Q: What chemical problem does this site pose for a binder?

A: The target, a Sigma 54 modulation/S30EA-like ribosomal protein or a domain of one, presents strands, loops and a helix crowded with arginines. Each offers both a positively charged tip and a hydrocarbon stem, and a binder has to accommodate that mixture. Structures and binding effects here all come from a computer model, with nothing measured.

Q: Here are the sequences.

Target: MPTIEVEVRGEMPPDSAEYARTMVLAVARHARESVLSARVRLTQGRDPKAERSVVARATMDVNGRPARARVAAETTHEAIDLLRNRLDYRLARLEHWRLWPGSMSADPYEQRPGQPKP

Starting 66-residue minibinder: LMDEIYENIEEIKRIANDKEEAARLVNGVMDLLASGKITADDAEDMLMDVEEYMEKKRDAEEAAAQ

In silico complex, binder last:
Amino acid sequence: MPTIEVEVRGEMPPDSAEYARTMVLAVARHARESVLSARVRLTQGRDPKAERSVVARATMDVNGRPARARVAAETTHEAIDLLRNRLDYRLARLEHWRLWPGSMSADPYEQRPGQPKP
Amino acid sequence: LMDEIYENIEEIKRIANDKEEAARLVNGVMDLLASGKITADDAEDMLMDVEEYMEKKRDAEEAAAQ
């Protein structure tokens, strides 16, 4: 059973954290490798112009390898449903590129994109 | 997937204190995508990192200003 952390930022329905937890358990049940932990963040956006103001993102530790996804939606439940679909897809892709595990993710936020590490 | 990428780009622009830095990082990822050097899935992952970086930098700058 994975360790599951759900962080809620902003006002959301009272069942939001439990719905997200249930989503993680469903993803983990269908994964071909062990899901060791998951962190989910649900954020209610403050921008009145944003059409899809609820952002859901997750990072899962799948047998030592990260699987991540981010979605935006109008409601919390819709965001969590979309996030499940994205995570299912990312888990399937994770098994496809074992041979190339890290070069893209090492640099995107600490260096300008397009400047590879030496 | 592209709708989510565009939404993430807009959120990065909203949350960043340094809008020029955010644009440079986003444009770098999108240039890699447009040139075929990364996939849209890769771009999603990199933009999630850009978003987290800009958010943490903003929060640190605002905390220091307290």

Every substitution is in the binder. What happens with Met2Gln and Asn8Leu?

A: Met2, in the opening loop, has no lasting target contact, while Asn8 in helix 1 hydrogen-bonds to the target's Arg70 and rests against it. Predicted binding is weaker, so the start remains the parent sequence. The model cannot place the variant reliably, and neither substitution can be singled out.

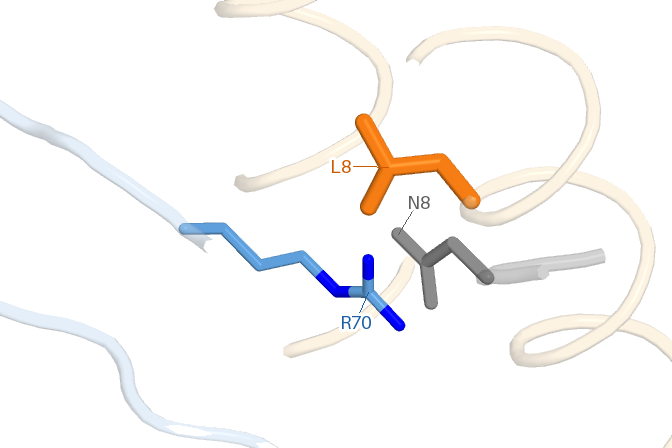
Asn8Leu beside the target's Arg70, with the old side chain gray, the new one orange and target residues blue. These views use one predicted model apiece and draw its polar contacts as dashes; the discussion ignores those that don't recur across predictions.

Q: What about Asn8Glu with Met46Ile?

A: Asn8 again gives up its hydrogen bond to the target's Arg70; Met46 in helix 3 has no regular partner. The modelled interaction gets much weaker, and the parent stays. No dependable pose emerges, so an acid near an arginine is apparently no guarantee, though Ile46 could be responsible.

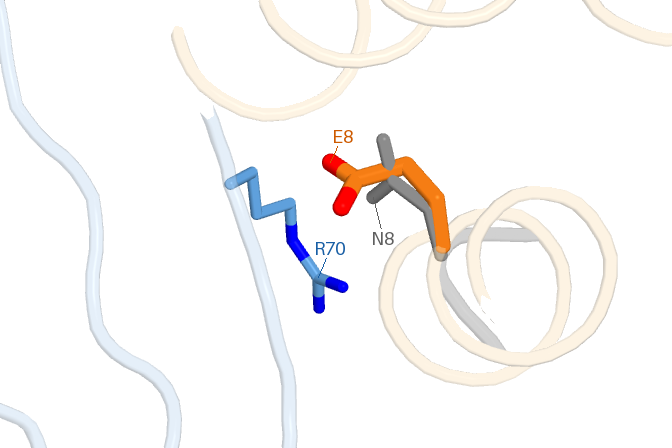
Asn8Glu, overlaid on the parent pose, near the target's Arg70.

Q: And Ile38Arg with Glu44Leu?

A: Ile38 is a loop residue without stable target contacts. Glu44 in helix 3 forms salt bridges with the target's Arg86 and Arg90 and hydrogen-bonds to its Arg70 backbone. The pair is predicted to impair binding severely and is dropped. Placement becomes uncertain, plausibly because removing an acid and adding a base both work against a positive surface.

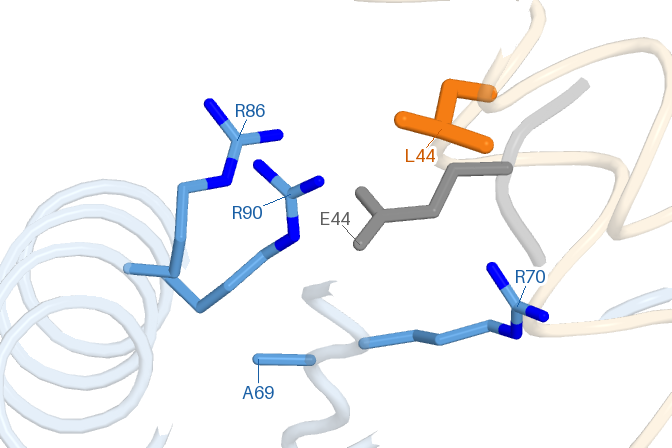
Glu44Leu among the target's Ala69, Arg70, Arg86 and Arg90.

Q: What does Leu32Gln do?

A: Leu32 in helix 2 makes no consistent contact with the target. Predicted binding is essentially unchanged, and the parent is retained. The pose moves, but Gln32 finds no partner either, which probably explains the indifference.

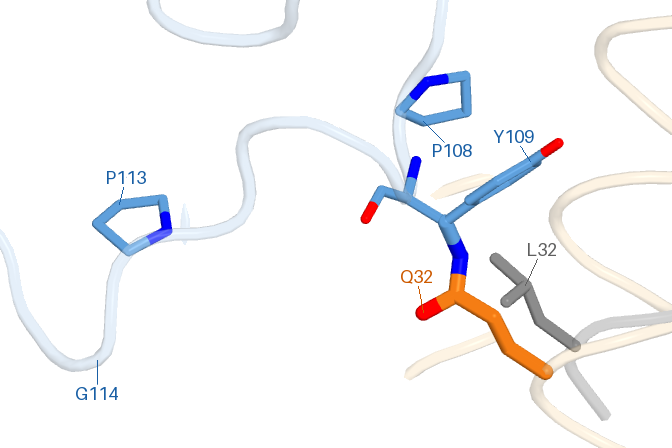
Leu32Gln with the target's Pro108, Tyr109, Pro113 and Gly114.

Q: How does Glu7Ile fare?

A: Glu7 in helix 1 lies against the target's Ala72. By the model, this variant is far less likely to bind, and it is set aside. It has no reliable pose. Isoleucine might seem a natural neighbor for alanine, but the acid's charge may matter more among the surrounding arginines.

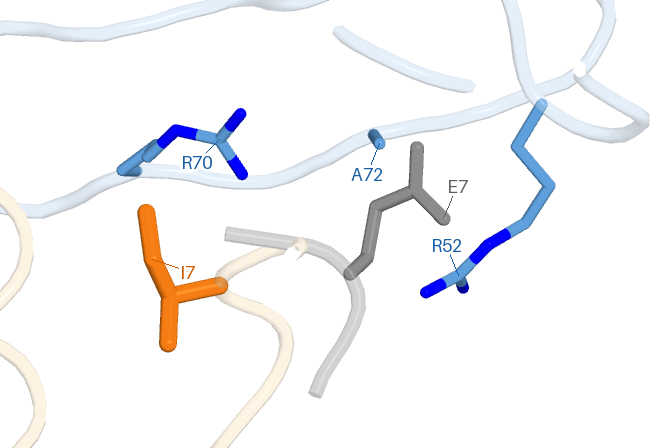
Glu7Ile, overlaid on the parent pose, near the target's Arg52, Arg70 and Ala72.

Q: And Glu55Gly?

A: Glu55 in helix 3 pairs with the target's Arg9 and Arg41. Predicted binding is much weaker, leaving the parent in place. The model finds no convincing arrangement. Glycine cannot make those salt bridges, the likely cause, and may also loosen the helix.

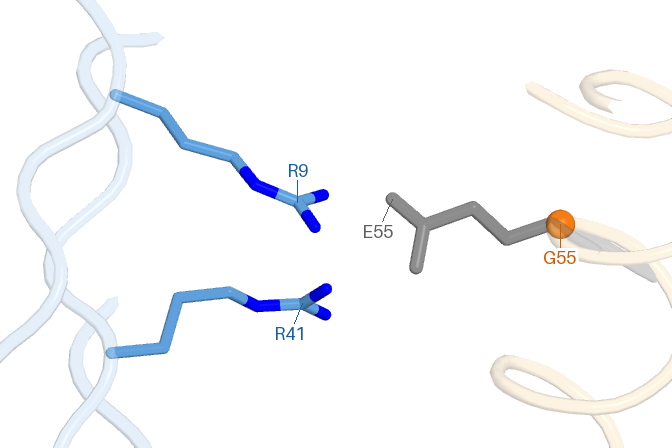
Glu55Gly, overlaid on the parent pose, with the target's Arg9 and Arg41.

Q: What about Asn8Leu with Glu11Gly?

A: Asn8 hydrogen-bonds to the target's Arg70, which Glu11, a turn along helix 1, only grazes. The modelled interaction gets stronger, and this becomes the parent sequence. Leu8 lies against Arg70, presumably suiting its stem, while Gly11 remains marginal. The binder repositions: its Glu62 gains a salt bridge to the target's Arg46, its Asp45 loses its bonds to the target's Arg68, and its Glu51 no longer presses against Arg70. Since Leu8 also appeared in a losing pair, leucine alone cannot take the credit.

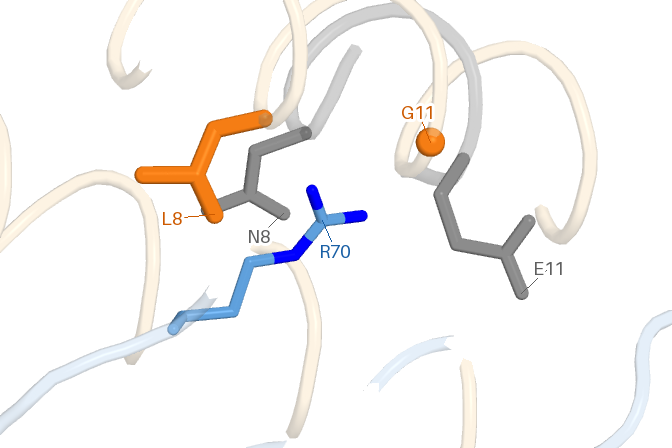
Asn8Leu and Glu11Gly beside the target's Arg70.

Q: What does Met48Tyr do to this parent?

A: Met48 in helix 3 nestles among the target's Arg57, Arg68, Ala69 and Arg70, with a backbone hydrogen bond to Arg57. The substitution is predicted to impair binding greatly and is discarded. No trustworthy pose results; a rigid ring probably fits poorly where flexible methionine can adapt.

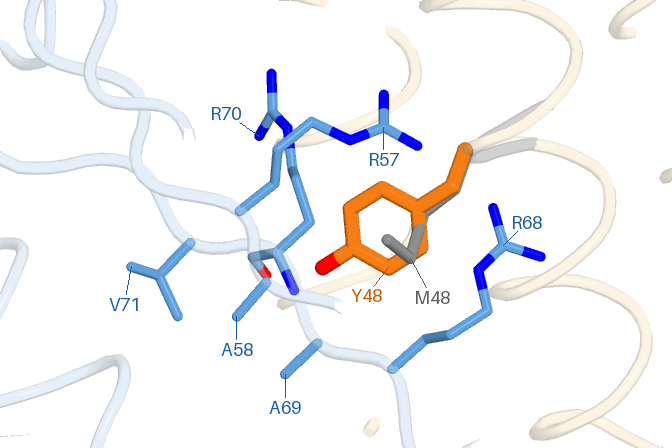
Met48Tyr, overlaid on the parent pose, among the target's Arg57, Arg68, Ala69 and Arg70.

Q: And Glu51Asp with Glu62Tyr?

A: In helix 3, Glu51 bridges the target's Arg57 and Arg70, and Glu62 pairs with its Arg46. Predicted binding is far weaker, so the parent stands. The variant's position is unresolved. Shortening one acid or losing the other could each break salt bridges.

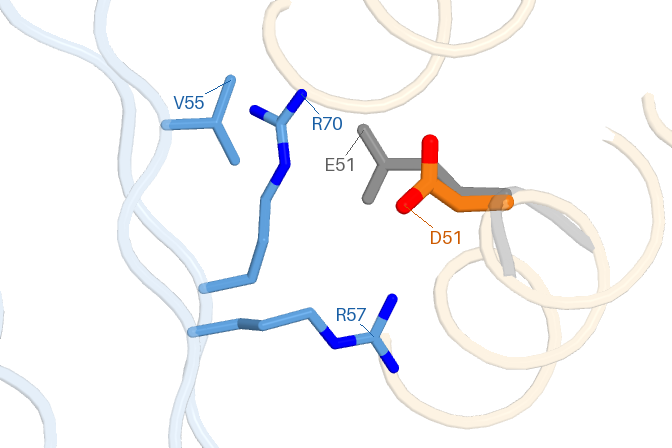
Glu51Asp, overlaid on the parent pose, near the target's Val55, Arg57 and Arg70.

Q: How about Glu4Asp with Glu52Lys?

A: In this parent, Glu4 of helix 1 leans on the target's Arg86 and forms a salt bridge with it, while Glu52 of helix 3 pairs with the target's Arg57. The model makes this variant much less likely to bind, and it goes no further. With no settled pose, repulsion of Lys52 and the shorter reach of Asp4 are both plausible causes.

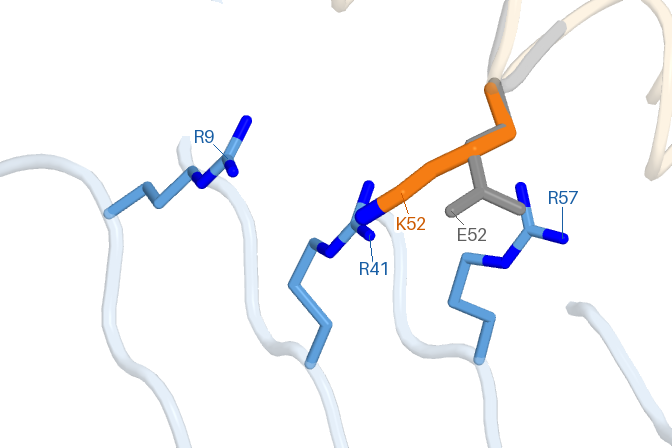
Glu52Lys, overlaid on the parent pose, near the target's Arg9, Arg41 and Arg57.

Q: What happens with Asp3Pro?

A: Asp3, at the start of helix 1, has no persistent target contact in this parent. Proline is predicted to improve binding and is carried forward. It makes no such contact either, but the binder's Arg14 gains a salt bridge to the target's Asp47. Proline often suits a helix's first turn and may steady it, though the contacts do not establish that.

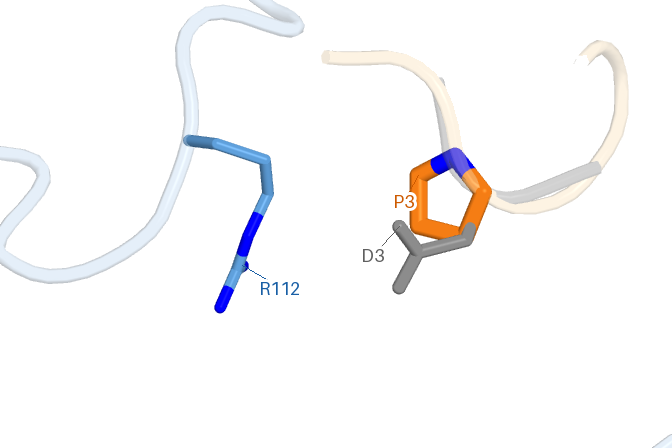
Asp3Pro, with the old binder overlaid on the new pose, and the target's Arg112.

Q: And Met2Gln with Lys13Tyr?

A: Neither Met2 in the loop nor Lys13 in helix 1 holds on to the target. Predicted binding is stronger, and both join the parent sequence. Gln2 hydrogen-bonds to the target's Arg86, while Tyr13 has no steady partner. The binder's Asp41 gains a backbone hydrogen bond to the target's Arg90, its Glu44 settles against that arginine, and its Asp45 regains a backbone hydrogen bond to the target's Arg68. The binder's Arg14 loses its salt bridge. The new bonds and the removal of a positive charge may both help, but Gln2 was also in a losing pair, so context seems to matter.

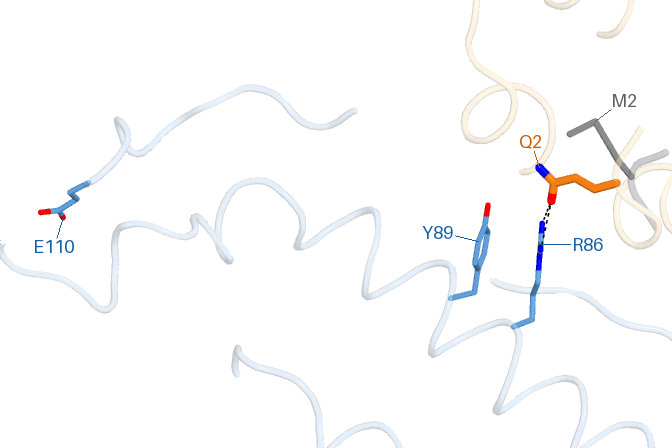
Met2Gln near the target's Arg86, Tyr89 and Glu110.

Q: What about Leu8Met with Glu55Gln?

A: Leu8 rests on the target's Arg70, and Glu55 bridges its Arg9 and Arg41. The modelled interaction gets far weaker, and neither is kept. The pose is uncertain. Glutamine has glutamate's size without its charge, so this result, like that of Gly55, suggests the charge matters, although Met8 may contribute.

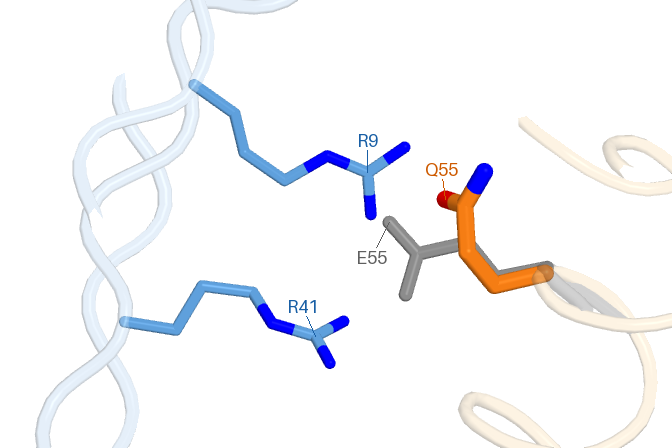
Glu55Gln, overlaid on the parent pose, with the target's Arg9 and Arg41.

Q: And Glu44Gln alone?

A: Glu44 bridges the target's Arg86 and Arg90 and lies along Arg90. By the model, binding becomes much less likely, so glutamate stays. Gln44 merely brushes those arginines and the target's Ala69 and Arg70. The binder's Gln2 also loses its bond to Arg86, and its Asp41 its bonds to Arg90. The charge at 44 appears to organize neighboring contacts too.

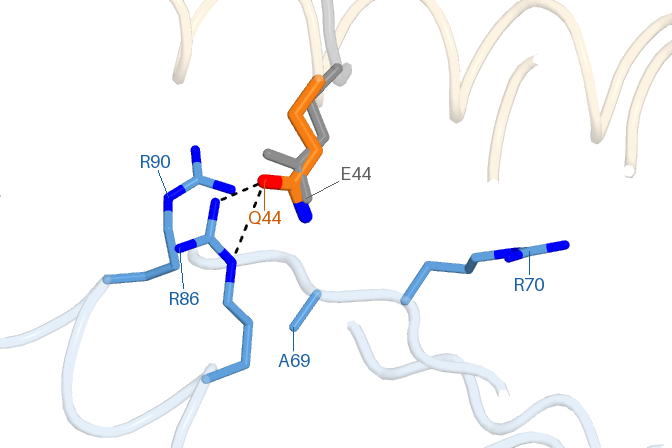
Glu44Gln among the target's Ala69, Arg70, Arg86 and Arg90.

Q: How do Glu7Asn and Asp59His fare?

A: Glu7 now pairs with the target's Arg52 and has a backbone hydrogen bond to its Arg70; Asp59 in helix 3 pairs with the target's Arg9. They are predicted to impair binding sharply and are rejected. Asn7 only skims its partners, His59 has none, and the shifted binder loses contacts through Glu44 and Asp45. Removing acids from both helices probably loosens its hold.

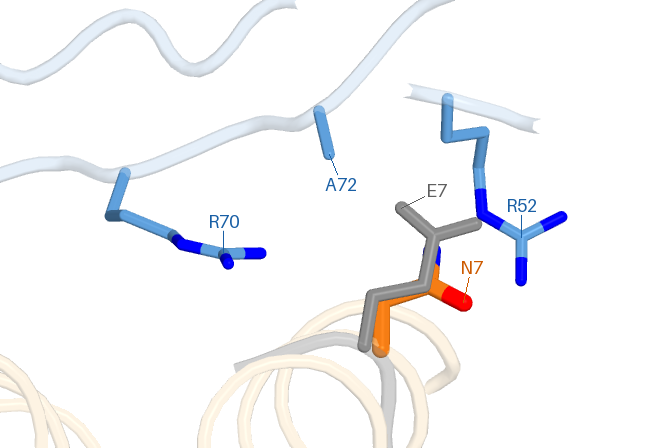
Glu7Asn near the target's Arg52, Arg70 and Ala72.

Q: What does Glu44Tyr do?

A: It replaces the acid linking the target's Arg86 and Arg90. Predicted binding is much weaker, and the parent is unchanged. Tyr44 lies against the target's Ala69 and Arg90 and hydrogen-bonds to its Arg70 backbone, but the binder's Gln2 and Asp41 lose the same bonds as with Gln44. Added packing seems a poor substitute for charge.

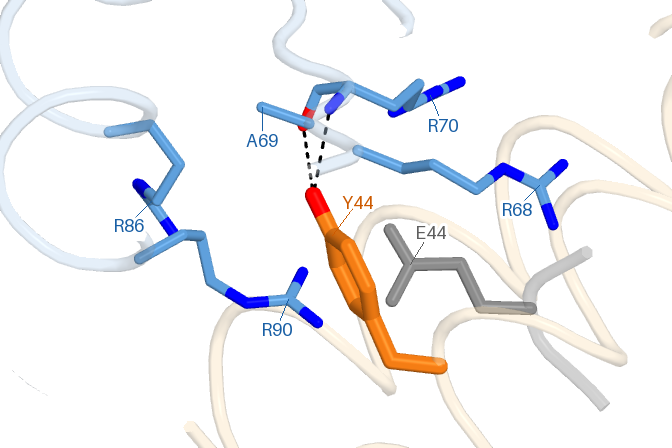
Glu44Tyr among the target's Arg68, Ala69, Arg70, Arg86 and Arg90.

Q: And Glu44Tyr together with Glu52Asp?

A: Besides Glu44's salt bridges, this involves Glu52's pairing with the target's Arg57. The modelled interaction gets far weaker than the parent's, so the pair is dropped. Tyr44 makes its previous contacts and also meets the target's Arg86, Asp52 switches to the target's Arg41, and the binder's Asp41 loses its backbone bond to the target's Arg90. The missing charge at 44 could suffice to explain the result.

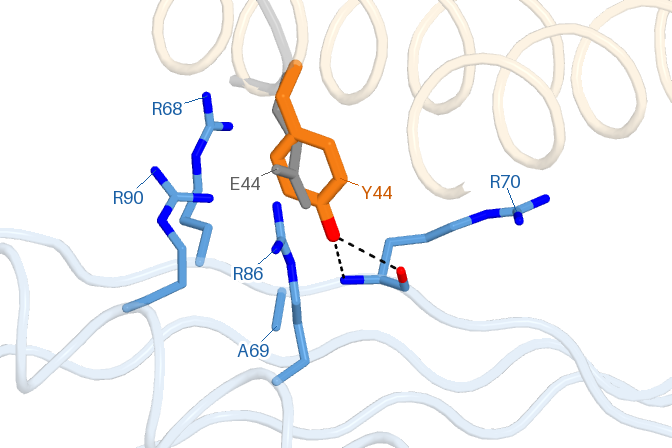
Glu44Tyr in the double variant, with the target's Ala69, Arg70, Arg86 and Arg90.

Q: What about Leu8Phe?

A: Leu8 sits against the target's Arg70. Phenylalanine is predicted to impair binding heavily and is not adopted. Phe8 still meets Arg70, but the pose changes and the binder's Gln2 and Glu4 lose the target's Arg86. The larger ring may push the start of helix 1 out of position.

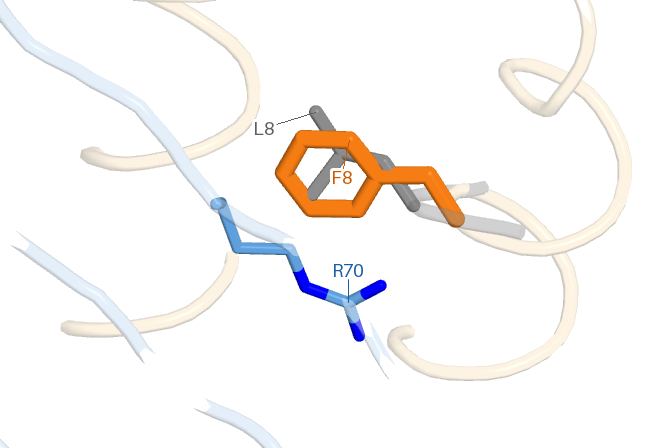
Leu8Phe beside the target's Arg70.

Q: Which design comes out best overall?

A: The one carrying Met2Gln, Asp3Pro, Asn8Leu, Glu11Gly and Lys13Tyr. Its predicted binding is far stronger than the start's, and the model is confident of its interface.

Its sequence: LQPEIYELIEGIYRIANDKEEAARLVNGVMDLLASGKITADDAEDMLMDVEEYMEKKRDAEEAAAQ

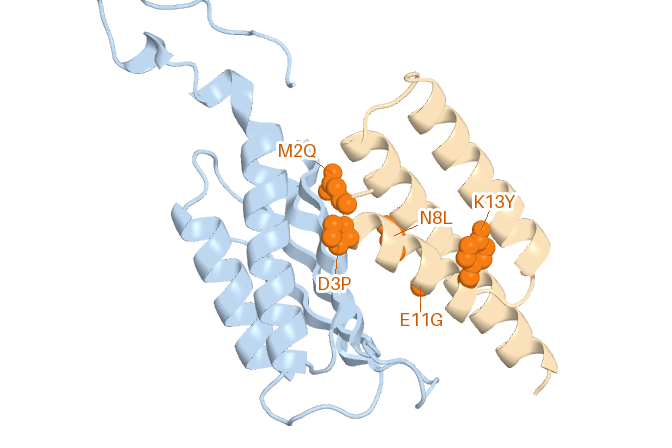
The final complex, with the target pale blue, the binder pale orange and side chains that differ from the start as orange spheres.

Q: What does this target want from a binder?

A: The predictions favor acids arranged to meet its arginines. The clearest cases are the binder's Glu44, facing the target's Arg86 and Arg90, Glu55, facing Arg9 and Arg41, and Glu7, facing Arg52. The binder's Glu4, Asp41, Asp45, Asp49, Glu51, Glu52, Asp59 and Glu62 extend this network, though none was tested alone.

Among the acids, the model prefers moderately sized nonpolar side chains, Met48 and Leu8, against the target's strand around Arg70. It also favors Pro3 at the start of helix 1 and, in combination with Tyr13, Gln2 reaching the target's Arg86.

The predictions argue against neutralizing the key acids or putting aromatic rings at binder positions 8, 44 and 48. Shortening interface glutamates and adding positive charge also look risky, though that evidence comes only from paired substitutions.